The target was the 37-kD nucleoid-associated protein of the bacterium *Anaerostipes hadrus*, of which the sequence used here may be a single domain. The binder was a minibinder of 64 residues. Structures and binding changes alike came from computational prediction, and none was confirmed by measurement.

Target sequence: MLQDNIILKKVIVHVAQPSIGKYKASEECIDLGTDFTEFLKKQIEKMTESDDAVKIDLNHAAITIDPDDFEKNTAKLGEELYDICCDSVKIPDADLVFLTFNSEGADYFGMLKMDYKPFYGHQKGSTEVVTKQVMTNTCKEAFIVNIDTLEGVLQQKKYEMLSGEKIFYLSEMFLKITTGLSPKKSFGYMMQAILKATKEKDLEDQLNIRLQLWNMYQDDGKFSIPTVSDQIFGDDTSGKTIFDDLMEKKDLSYESFEIKKETTVKKLEYQTIILDEIEIKVPISEILKVKEKYLPDGNQMVVDFEDRKLK

Starting binder sequence: EDLIFAGGDFIIFIVDKNGDVAYLIYRLPDGDFMVANMKDKTFQIVPADEIDEYIERLRREARS

Structure prediction before any mutation:
């Protein structure tokens, strides 16, 4: 696993301040084995375990990675990214941290954009509140790639550009690559499509579908859209058509994605059932204990249980 | 001049028991220190002759 075996090799910090039209490249890499470089290792680990990251391939990207001329190459890359950031009033000033590292015998190149945030305090001997721009302790925008294959992962955000268009500037302008959806977004769209395709089914069928999805996750941590379509809907031609059409609209029809964090699929672990204004939260493992009963004078929800407690 | 506190200029990161960065410490040009509280998004200026004791207190607080 990448996070257990990361050995940083080179780290350089370039400073981008589009807010004041300033870019400053460093000439030298920083010392390793510092608190900062340990922090960077943890950010890389978090990114490789993130369901917000997308797979990327830089073989056709607009940038060139040159580890043998690292300081000069990253200074140029940082300036190109800075120029793009200047085409927005929304993109924060940041450290552009470039690095190389080894993991499991492979060499990687990465960039982490560490945005500045305003921090508030007082200057010495003053009661006036002033602000300082301080590097954030969380990374939301980064990429890492294997140096040999140029394959890797990207985490990015949309920002409004001066044109008024809200885009993923890292993939669309800096790298000039097409990306798919993150595992988290793919799961979200898949679940929305399943809900829409199954809304007319009775409760038992909907709950069984939730259990099937949970079991697929428990089996290997992956979802294959063709497999979900076939197994969840089977010969339900109407539901399958709705699901497949919604997946096609998201370019997910043939996709498979891995979920690395159980919190991403936590909706599958529990099912909330709303009965008028009463909420019932049921673990998926107990879902077969919950049954609907239709009576002439009203509907009932029946729950089988052995013990009960108040909390 | 507008001061920014770039990652390469940090000297100390104080990490809490969960592994999250709780405090960042920078050395200012005048020799004093800026201590950033990452949770509250505030900072304090700490004199050089007080900084070592201040850091030790913050490390204890972050561990608890």
């Amino acid at each position: 696993m990448l996070q257990d075996n990361i050995i940083l090799k080179k780290v350089i910090v370039h400073v981008a301040q589009p807010s004041i039209g300033k870019y400053k490249a460093s000439e030298e890499c920083i010392d390793l084995g510092t608190d900062f470089t340990e922090f960077l290792k943890k950010q890389i680990e978090k990114m490789t375990e993130s369901d917000d990251a997308v797979k990327i391939d830089l073989n056709h990207a607009a940038i060139t990675i040159d580890p043998d001329d690292f300081e000069k190459n990253t200074a140029k890359l940082g300036e190109e990214l800075y120029d793009i950031c200047c085409d927005s009033v929304k993109i924060p000033d940041a450290d552009l941290v470039f690095l190389t590292f080894n993991s499991e015998g492979a060499d990687y190149f990465g960039m982490l954009k560490m945005d500045y945030k305003p921090f508030y305090g007082h200057q010495k001997g003053s009661t006036e509140v002033v602000t300082k721009q301080v590097m954030t302790n969380t990374c939301k925008e980064a990429f890492i790639v294997n140096i040999d294959t140029l394959e890797g992962v990207l985490q990015q955000k949309k920002y409004e550009m001066l044109s008024g268009e809200k885009i993923f500037y890292l993939s669309e302008m800096f790298l000039k690559i097409t990306t798919g959806l993150s595992p988290k977004k793919s799961f979200g769209y898949m679940m929305q499509a399943i809900l829409k395709a199954t809304k007319e089914k009775d409760l038992e069928d909907q709950l069984n579908i939730r259990l099937q999805l949970w079991n697929m996750y428990q089996d290997d941590g992956k979802f294959s859209i063709p497999t979900v379509s076939d197994q969840i809907f089977g010969d339900d031609t109407s539901g399958k058509t709705i699901f497949d059409d919604l997946m096609e609209k998201k370019d997910l029809s043939y996709e498979s994605f891995e979920i690395k964090k159980e919190t991403t699929v936590k909706k599958l672990e529990y099912q909330t059932i709303i009965l008028d204004e009463i909420e019932i939260k049921v673990p998926i493992s107990e879902i077969l204990k919950v049954k609907e009963k239709y009576l002439p004078d009203g509907n009932q929800m029946v729950v089988d249980f052995e013990d009960r407690k108040l909390k | 001049e507008d001061l920014i506190f770039a990652g390469g200029d940090f000297i100390i990161f104080i990490v809490d028991k969960n592994g999250d960065v709780a405090y960042l410490i920078y050395r200012l040009p005048d020799g004093d220190f800026m201590v950033a509280n990452m949770k509250d998004k505030t900072f304090q200026i700490v004199p050089a002759d007080e900084i070592d004791e201040y850091i030790e207190r913050l490390r204890r607080e972050a561990r608890s």

In its modelled pose, the starting design met the target along two strands. The binder's first strand lay beside the target's Q133, where F5 formed a backbone pairing and covered K132 and V134, while I4 rested on Q17 and Y116. The binder's fifth strand paired with the target's Y120 through K41 and F43, close to the exposed ring of F119, which A36 and M38 also covered. Between these regions, F13 sat against the target's helical residues D35, F36 and F39. Two binder acids faced target lysines: D20 met K46, and D32 met K124. The backbone of G7 bonded to D95.

## Design 1: K41→N + F43→Y

Both mutations fell on the fifth strand. K41 lay against the target's F119 and paired with Y120 through its backbone. F43 made the same pairing and covered F119, Y120, G121, V130 and K132. The double mutant came out ahead of the starting design in the prediction, and both mutations were carried forward. N41 and Y43 preserved all of these contacts, and the Y43 side chain added a hydrogen bond to the backbone of V130. Tyrosine keeps the aromatic ring and adds a polar hydroxyl, which probably helped, although the contribution of N41 could not be separated.

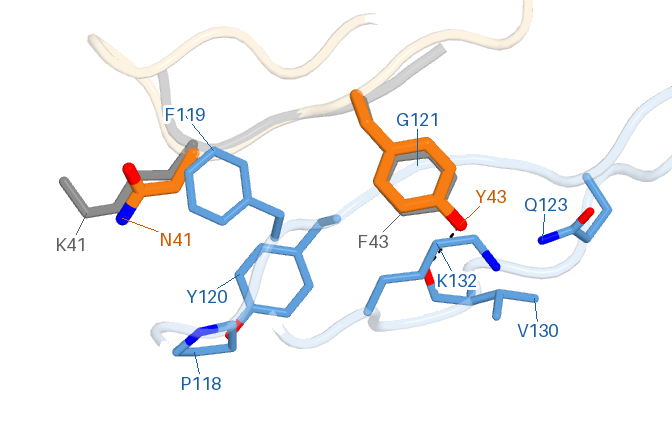
Close-up of F43→Y and K41→N beside target residues F119, Y120 and V130, with the old side chains in gray, the new ones in orange and the target in blue. Here and below, any dashes link polar atoms that lie close in one sampled model; the text follows the consensus of the predictions, so the two can differ.

## Design 2: F5→T + F13→H

In the parent sequence, F5 covered K132 and V134 and paired with the backbones of Q133 and M135. F13, on the second strand, bonded through its backbone to D35 and lay against D35, F36, F39 and M135. With both residues replaced, predicted affinity decreased greatly, and the parent sequence was retained. T5 turned to V15 and D95, while H13 kept contact only with D35 and F36. Histidine is more polar than phenylalanine and so probably suited the target's phenylalanines less well, but the design did not show how the loss was divided between the two positions.

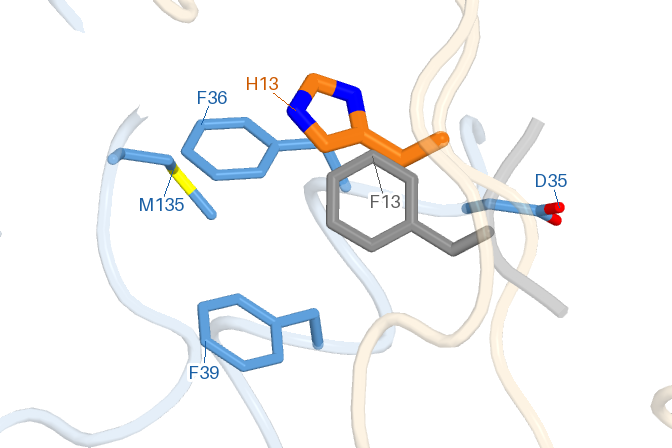
Close-up of F13→H beside target residues D35, F36, F39 and M135.

## Design 3: F13→L + N41→I

This design also altered F13, with its broad contact around F36 and F39, and N41, which touched F119 and paired with the backbone of Y120. It fell far behind the parent sequence in the prediction and was not kept. The binder settled in a shifted pose. L13 still met F36 and F39 but lost the backbone bond to D35, and I41 touched F119 without the pairing to Y120. Leucine is nonpolar but has no aromatic ring, a possible reason for the poorer fit at position 13. The share due to N41→I remained unknown.

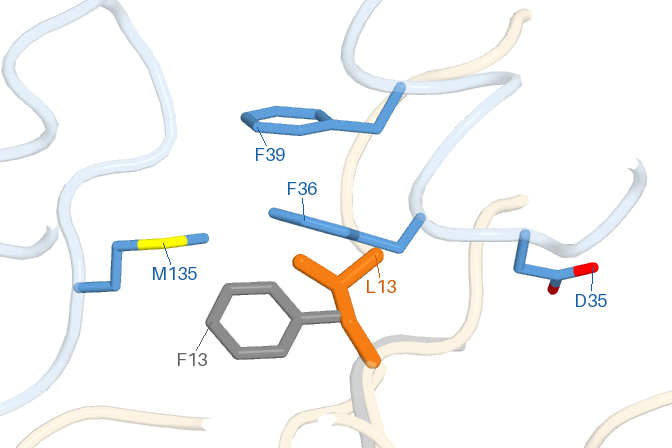
Close-up of F13→L beside target residues D35, F36, F39 and M135, with the old binder laid onto the new pose.

## Design 4: D2→W + G7→W

Two tryptophans were introduced near the start of the chain. D2 had only marginal contact with the target's K132, whereas G7, in a loop, bonded through its backbone to D95. Predicted affinity dropped far below that of the parent sequence, which stayed in place. W7 landed on K132 and Q133 and bonded to the Q133 backbone, but the whole pose moved, the bond to D95 was gone, and I4 left Q17 and Y116. W2 found no lasting contact. The likeliest explanation was size: tryptophan is far bulkier than the glycine it replaced.

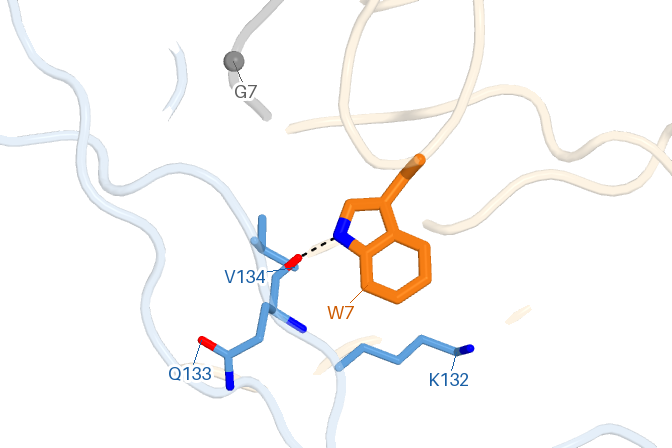
Close-up of G7→W beside target residues K132, Q133 and V134, with the old binder laid onto the new pose.

## Design 5: F5→A + I45→T

F5 again supplied the cover over K132 and V134 and the backbone bonds to Q133 and M135. I45, on the fifth strand, only grazed H122. The design came out far behind in the prediction, and neither mutation was adopted. A5 retained no more than slight contact with V15, D95 and Y116. Around it, L3 lost its backbone pairing with Q133, and the bond to D95 passed from G7 to A6. The first strand was clearly disturbed, but the contacts did not divide the loss between the two mutations.

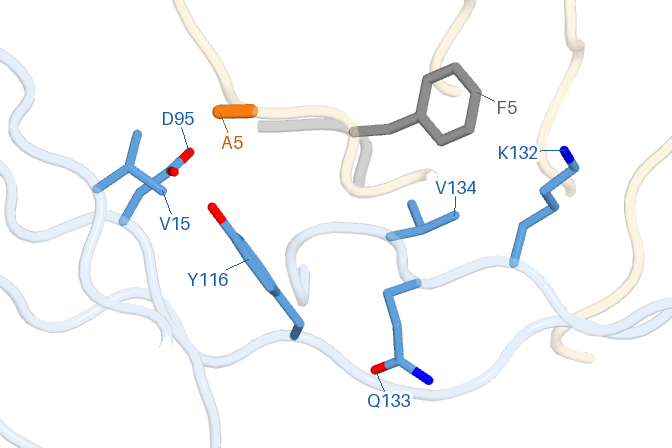
Close-up of F5→A beside target residues V15, D95, Y116, K132, Q133 and V134.

## Design 6: F5→L + F10→W

Here both mutations exchanged one nonpolar residue for another. F5 had the contacts already described, and F10, in a loop, lay against V134. The parent sequence remained ahead, as the double mutant's predicted affinity decreased, though less drastically than in the previous design. L5 touched only V15 and lost both backbone bonds, W10 left the target surface, and F13 lost its backbone bond to D35. Nonpolar character alone was apparently not enough to hold this arrangement, but neither mutation could be singled out.

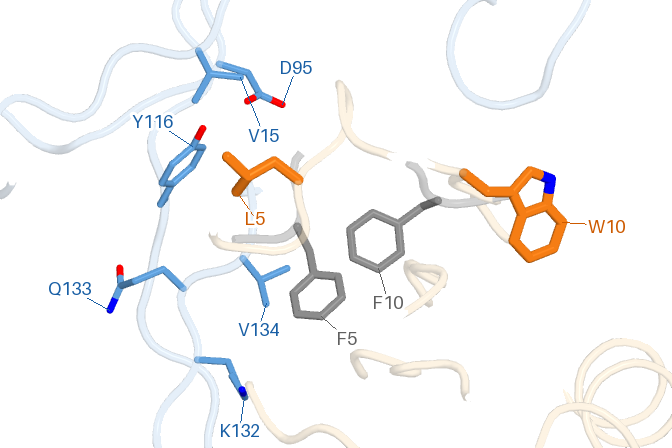
Close-up of F5→L and F10→W beside target residues V15, D95, Y116, K132, Q133 and V134.

## Design 7: A6→G + L24→M

Neither original residue did much at the interface. A6, in a loop, was at the margin of D95, Y116 and M135, and L24, on the third strand, was at the margin of V134 and M135. The pair nevertheless came out ahead in the prediction, and G6 and M24 joined the parent sequence. Both kept the same faint contacts as their predecessors, while F13 ceased to touch M135. The contacts therefore did not explain the improvement, nor did they show which mutation was responsible.

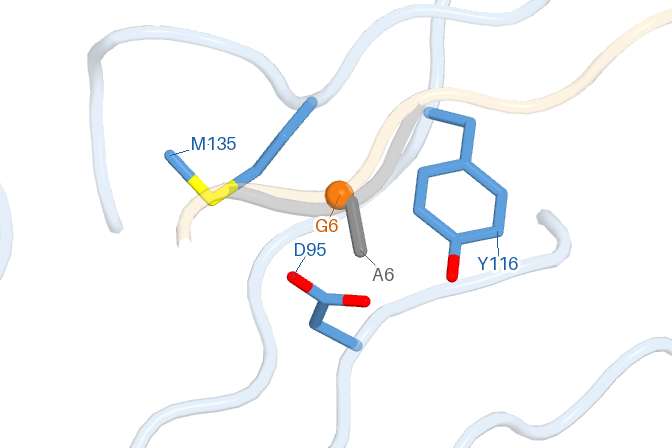
Close-up of A6→G beside target residues D95, Y116 and M135.

## Design 8: E1→D + D20→E

Both mutations preserved a negative charge. E1 had only slight contact with V130, whereas D20, in a loop, formed a salt bridge with the target's K46. Predicted affinity was essentially unchanged, and the parent sequence was left as it was. E20 still formed the salt bridge, while D1 lost its weak contact. The result fitted a simple reading, in which an acid of either length could answer the lysine.

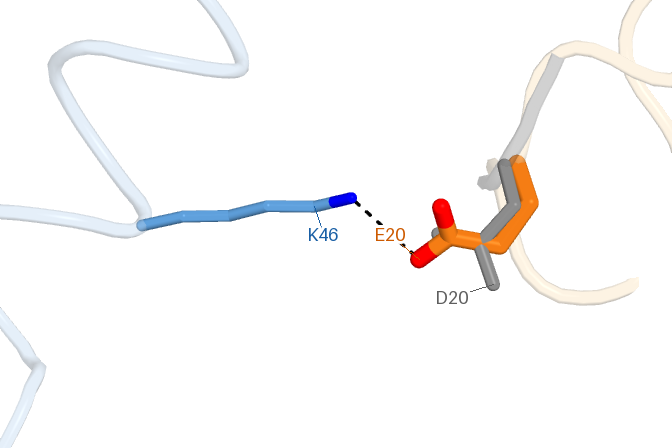
Close-up of D20→E beside target residue K46.

## Design 9: L3→Y + A48→P

L3, on the first strand, paired with Q133 through its backbone. A48 lay in the binder's helix, away from the target. The design drew level with the parent sequence in the prediction, so nothing was carried forward. Y3 kept the pairing, and P48 remained out of contact. Because L3 engaged the target through its backbone, the change of side chain may have mattered little.

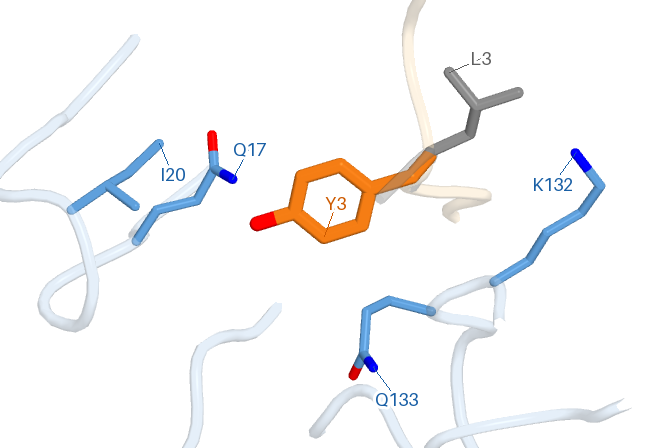
Close-up of L3→Y beside target residues Q17, I20, K132 and Q133.

## Design 10: I4→M + N37→D

I4 lay against Q17, Y116 and Q133 from the first strand, and N37, on the fourth, just reached F119. No clear change in predicted affinity followed, and the parent sequence stood. M4 covered the same three residues, and D37 kept the same slight contact. Isoleucine and methionine are both nonpolar and of similar size, which probably made them interchangeable here.

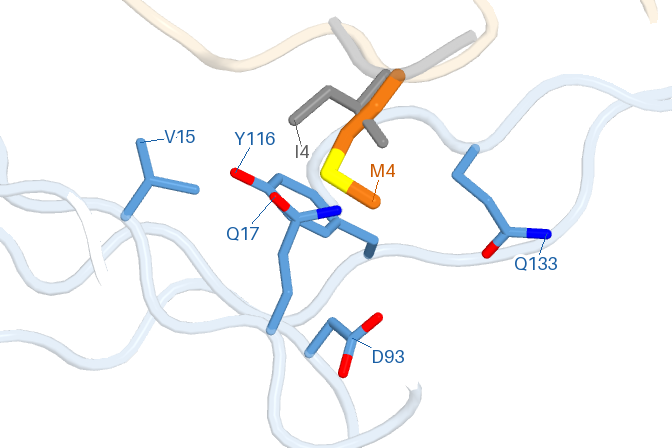
Close-up of I4→M beside target residues V15, Q17, D93, Y116 and Q133.

## Design 11: L3→R + D30→S

Position 3 was changed again, this time to a charged residue, while D30 lay in a loop with no contact to the target. The prediction placed the design level with the parent sequence, and neither mutation was retained. R3 kept the backbone pairing with Q133, and its side chain gained a hydrogen bond to the backbone of T131. That additional bond brought no visible predicted benefit, and the contacts did not show why.

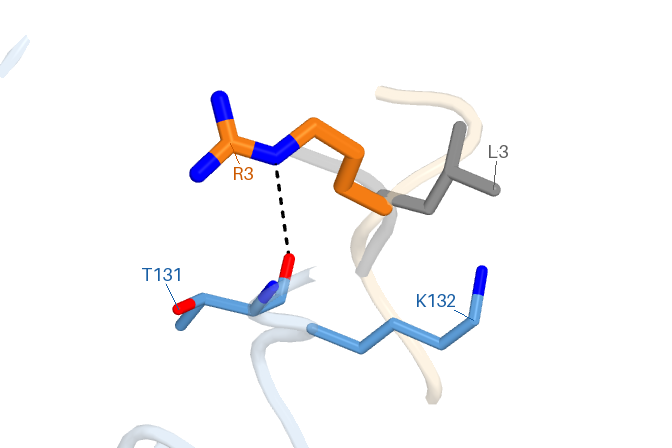
Close-up of L3→R beside target residues T131 and K132.

## Design 12: F5→P + M38→E

F5 still covered K132 and V134 and paired with Q133 and M135, while M38, in a loop, lay against F119, T136 and N137. The double mutant came out behind in the prediction, and the parent sequence was kept. E38 held all of M38's contacts and bonded to the backbone of N137. P5 kept only the backbone bond to M135, and L3 lost its pairing with Q133. Proline restricts backbone hydrogen bonding, so position 5 was the likelier source of the loss, though this was not isolated.

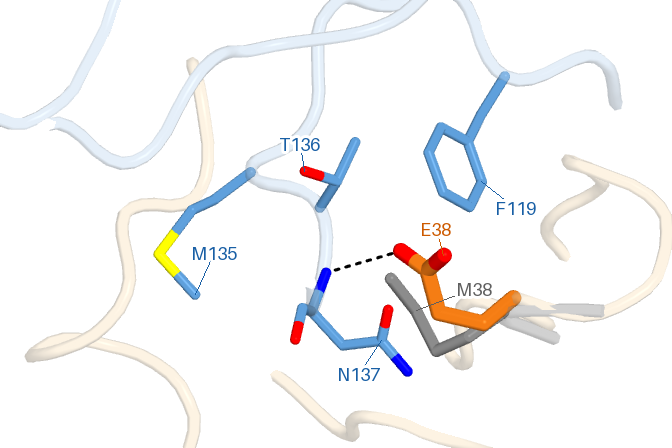
Close-up of M38→E beside target residues F119, M135, T136 and N137.

## Design 13: F5→T + D20→E

Threonine returned at position 5, now beside the D20→E mutation at the salt bridge with K46. Predicted affinity stayed about the same, and the parent sequence was unchanged. T5 moved to D95 and Y116, and E20 maintained the salt bridge. L3 and I4 lost contacts, but D2 paired with the backbone of Q133 and L3 came to rest on Y116 and Q133. These replacements may have offset what F5 had provided. The result also weakened the case for blaming F5→T for the large predicted loss seen alongside F13→H.

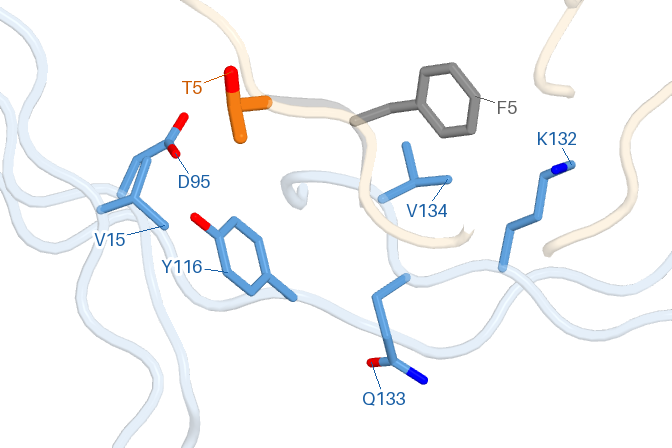
Close-up of F5→T beside target residues V15, D95, Y116, K132, Q133 and V134.

## Design 14: G6→A + F13→Q

G6 made only marginal contact with D95, Y116 and M135, and its mutation restored the original alanine. F13 bonded through its backbone to D35 and covered D35, F36 and F39. The design fell behind the parent sequence in the prediction and was set aside. Q13 kept the backbone bond and added a side-chain bond to the D35 backbone, but it no longer touched F36. F10 left V134 for D35, F36 and F39. Glutamine's polarity probably suited this phenylalanine-rich surface poorly, although G6→A may have contributed.

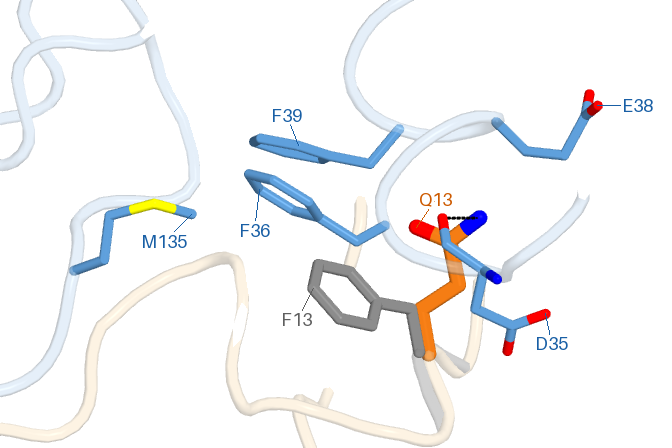
Close-up of F13→Q beside target residues D35, F36, E38, F39 and M135.

## Design 15: L3→V + M24→L

L3 contributed its backbone pairing with Q133, and M24, only marginally in contact with V134 and M135, reverted to the original leucine. Predicted affinity decreased sharply, and the parent sequence was retained. L24 kept the marginal contacts. V3 lay against Y116 and Q133 but lost the pairing, which passed to I4. I4 in turn left Q17 and Y116, and F5 left K132. The first strand had rearranged, but the contacts alone could not assign the loss to one mutation.

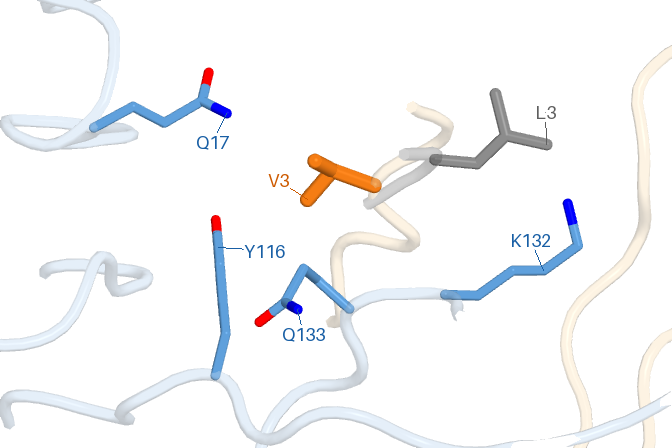
Close-up of L3→V beside target residues Q17, Y116, K132 and Q133.

## Design 16: F5→Y + D20→N

F5 covered K132 and V134 and made two backbone bonds, and D20 held its salt bridge with K46. The prediction separated this design from the parent sequence by no clear margin, and neither mutation was adopted. Y5 preserved every contact of F5 and added a hydrogen bond to K132. N20, which carries no charge, replaced the salt bridge with a hydrogen bond. A gain at one position may have balanced a loss at the other.

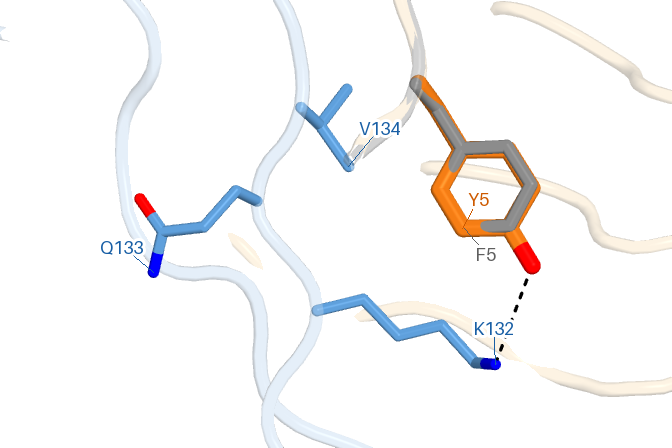
Close-up of F5→Y beside target residues K132, Q133 and V134.

## Design 17: L3→W + G19→T

L3 again offered its backbone pairing with Q133, while G19 lay in a loop without target contact. The double mutant came out behind in the prediction, leaving the parent sequence in place. W3 kept the pairing and T19 touched nothing, yet F10 moved from V134 to D35, F36 and F39, and F13 lost its contacts with D35 and F36. This displacement of F13 may account for the loss, but its cause was unclear.

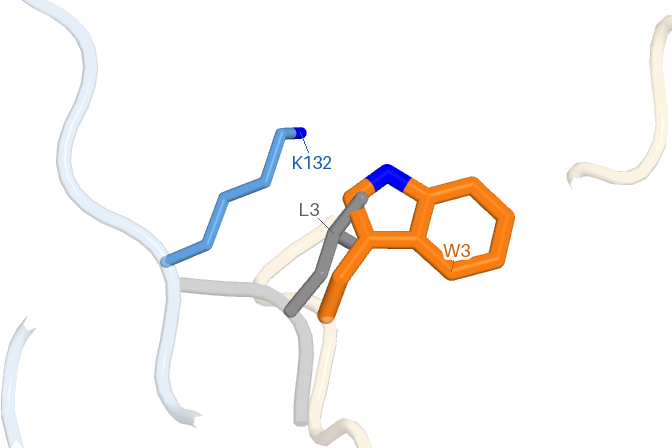
Close-up of L3→W beside target residue K132.

## The final design

The best design overall was the one reached with A6→G + L24→M, which also carried K41→N + F43→Y. It came out ahead of the starting design in the prediction.

Final binder sequence: EDLIFGGGDFIIFIVDKNGDVAYMIYRLPDGDFMVANMKDNTYQIVPADEIDEYIERLRREARS

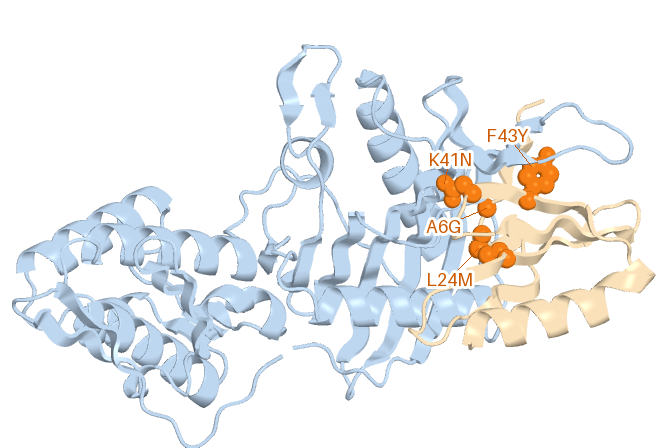
The whole final complex, with the target in pale blue, the binder in pale orange and the side chains that differ from the start as orange spheres.

## What this target wants from a binder

The predictions favored a large aromatic residue at position 13, against the target's D35, F36 and F39. Histidine, leucine and glutamine all came out behind there, though each was accompanied by a second mutation. Tyrosine was favored at position 43, where its ring covered F119 and its neighbours and its side chain reached the V130 backbone. It arrived together with N41, whose own effect was not isolated.

Along the first strand, the backbone pairing with Q133 was the recurring feature. Position 3 accepted tyrosine or arginine without clear change, while valine and tryptophan appeared in designs that fell behind. Position 4 suited a nonpolar residue, either isoleucine or methionine. Position 5 was less clear-cut: phenylalanine and tyrosine held the contacts with K132 and V134, threonine gave both a level and a much poorer result depending on its partner, and alanine, leucine and proline occurred only in designs that came out behind.

Near K46, an acid at position 20 was the safe choice, with aspartate and glutamate equivalent. Asparagine was level only alongside F5→Y. The salt bridge between D32 and K124 was never tested by mutation, but the opposite charges suggest keeping it.

Glycine at position 7 is best left small, since tryptophan there coincided with a shifted pose and a large predicted loss, albeit beside D2→W. Glycine at position 6 and methionine at position 24 were favored as a pair, for reasons the contacts did not reveal. Overall, the predictions favored preserving the aromatic contacts and strand pairings, and avoiding polar replacements at position 13 and bulk at position 7.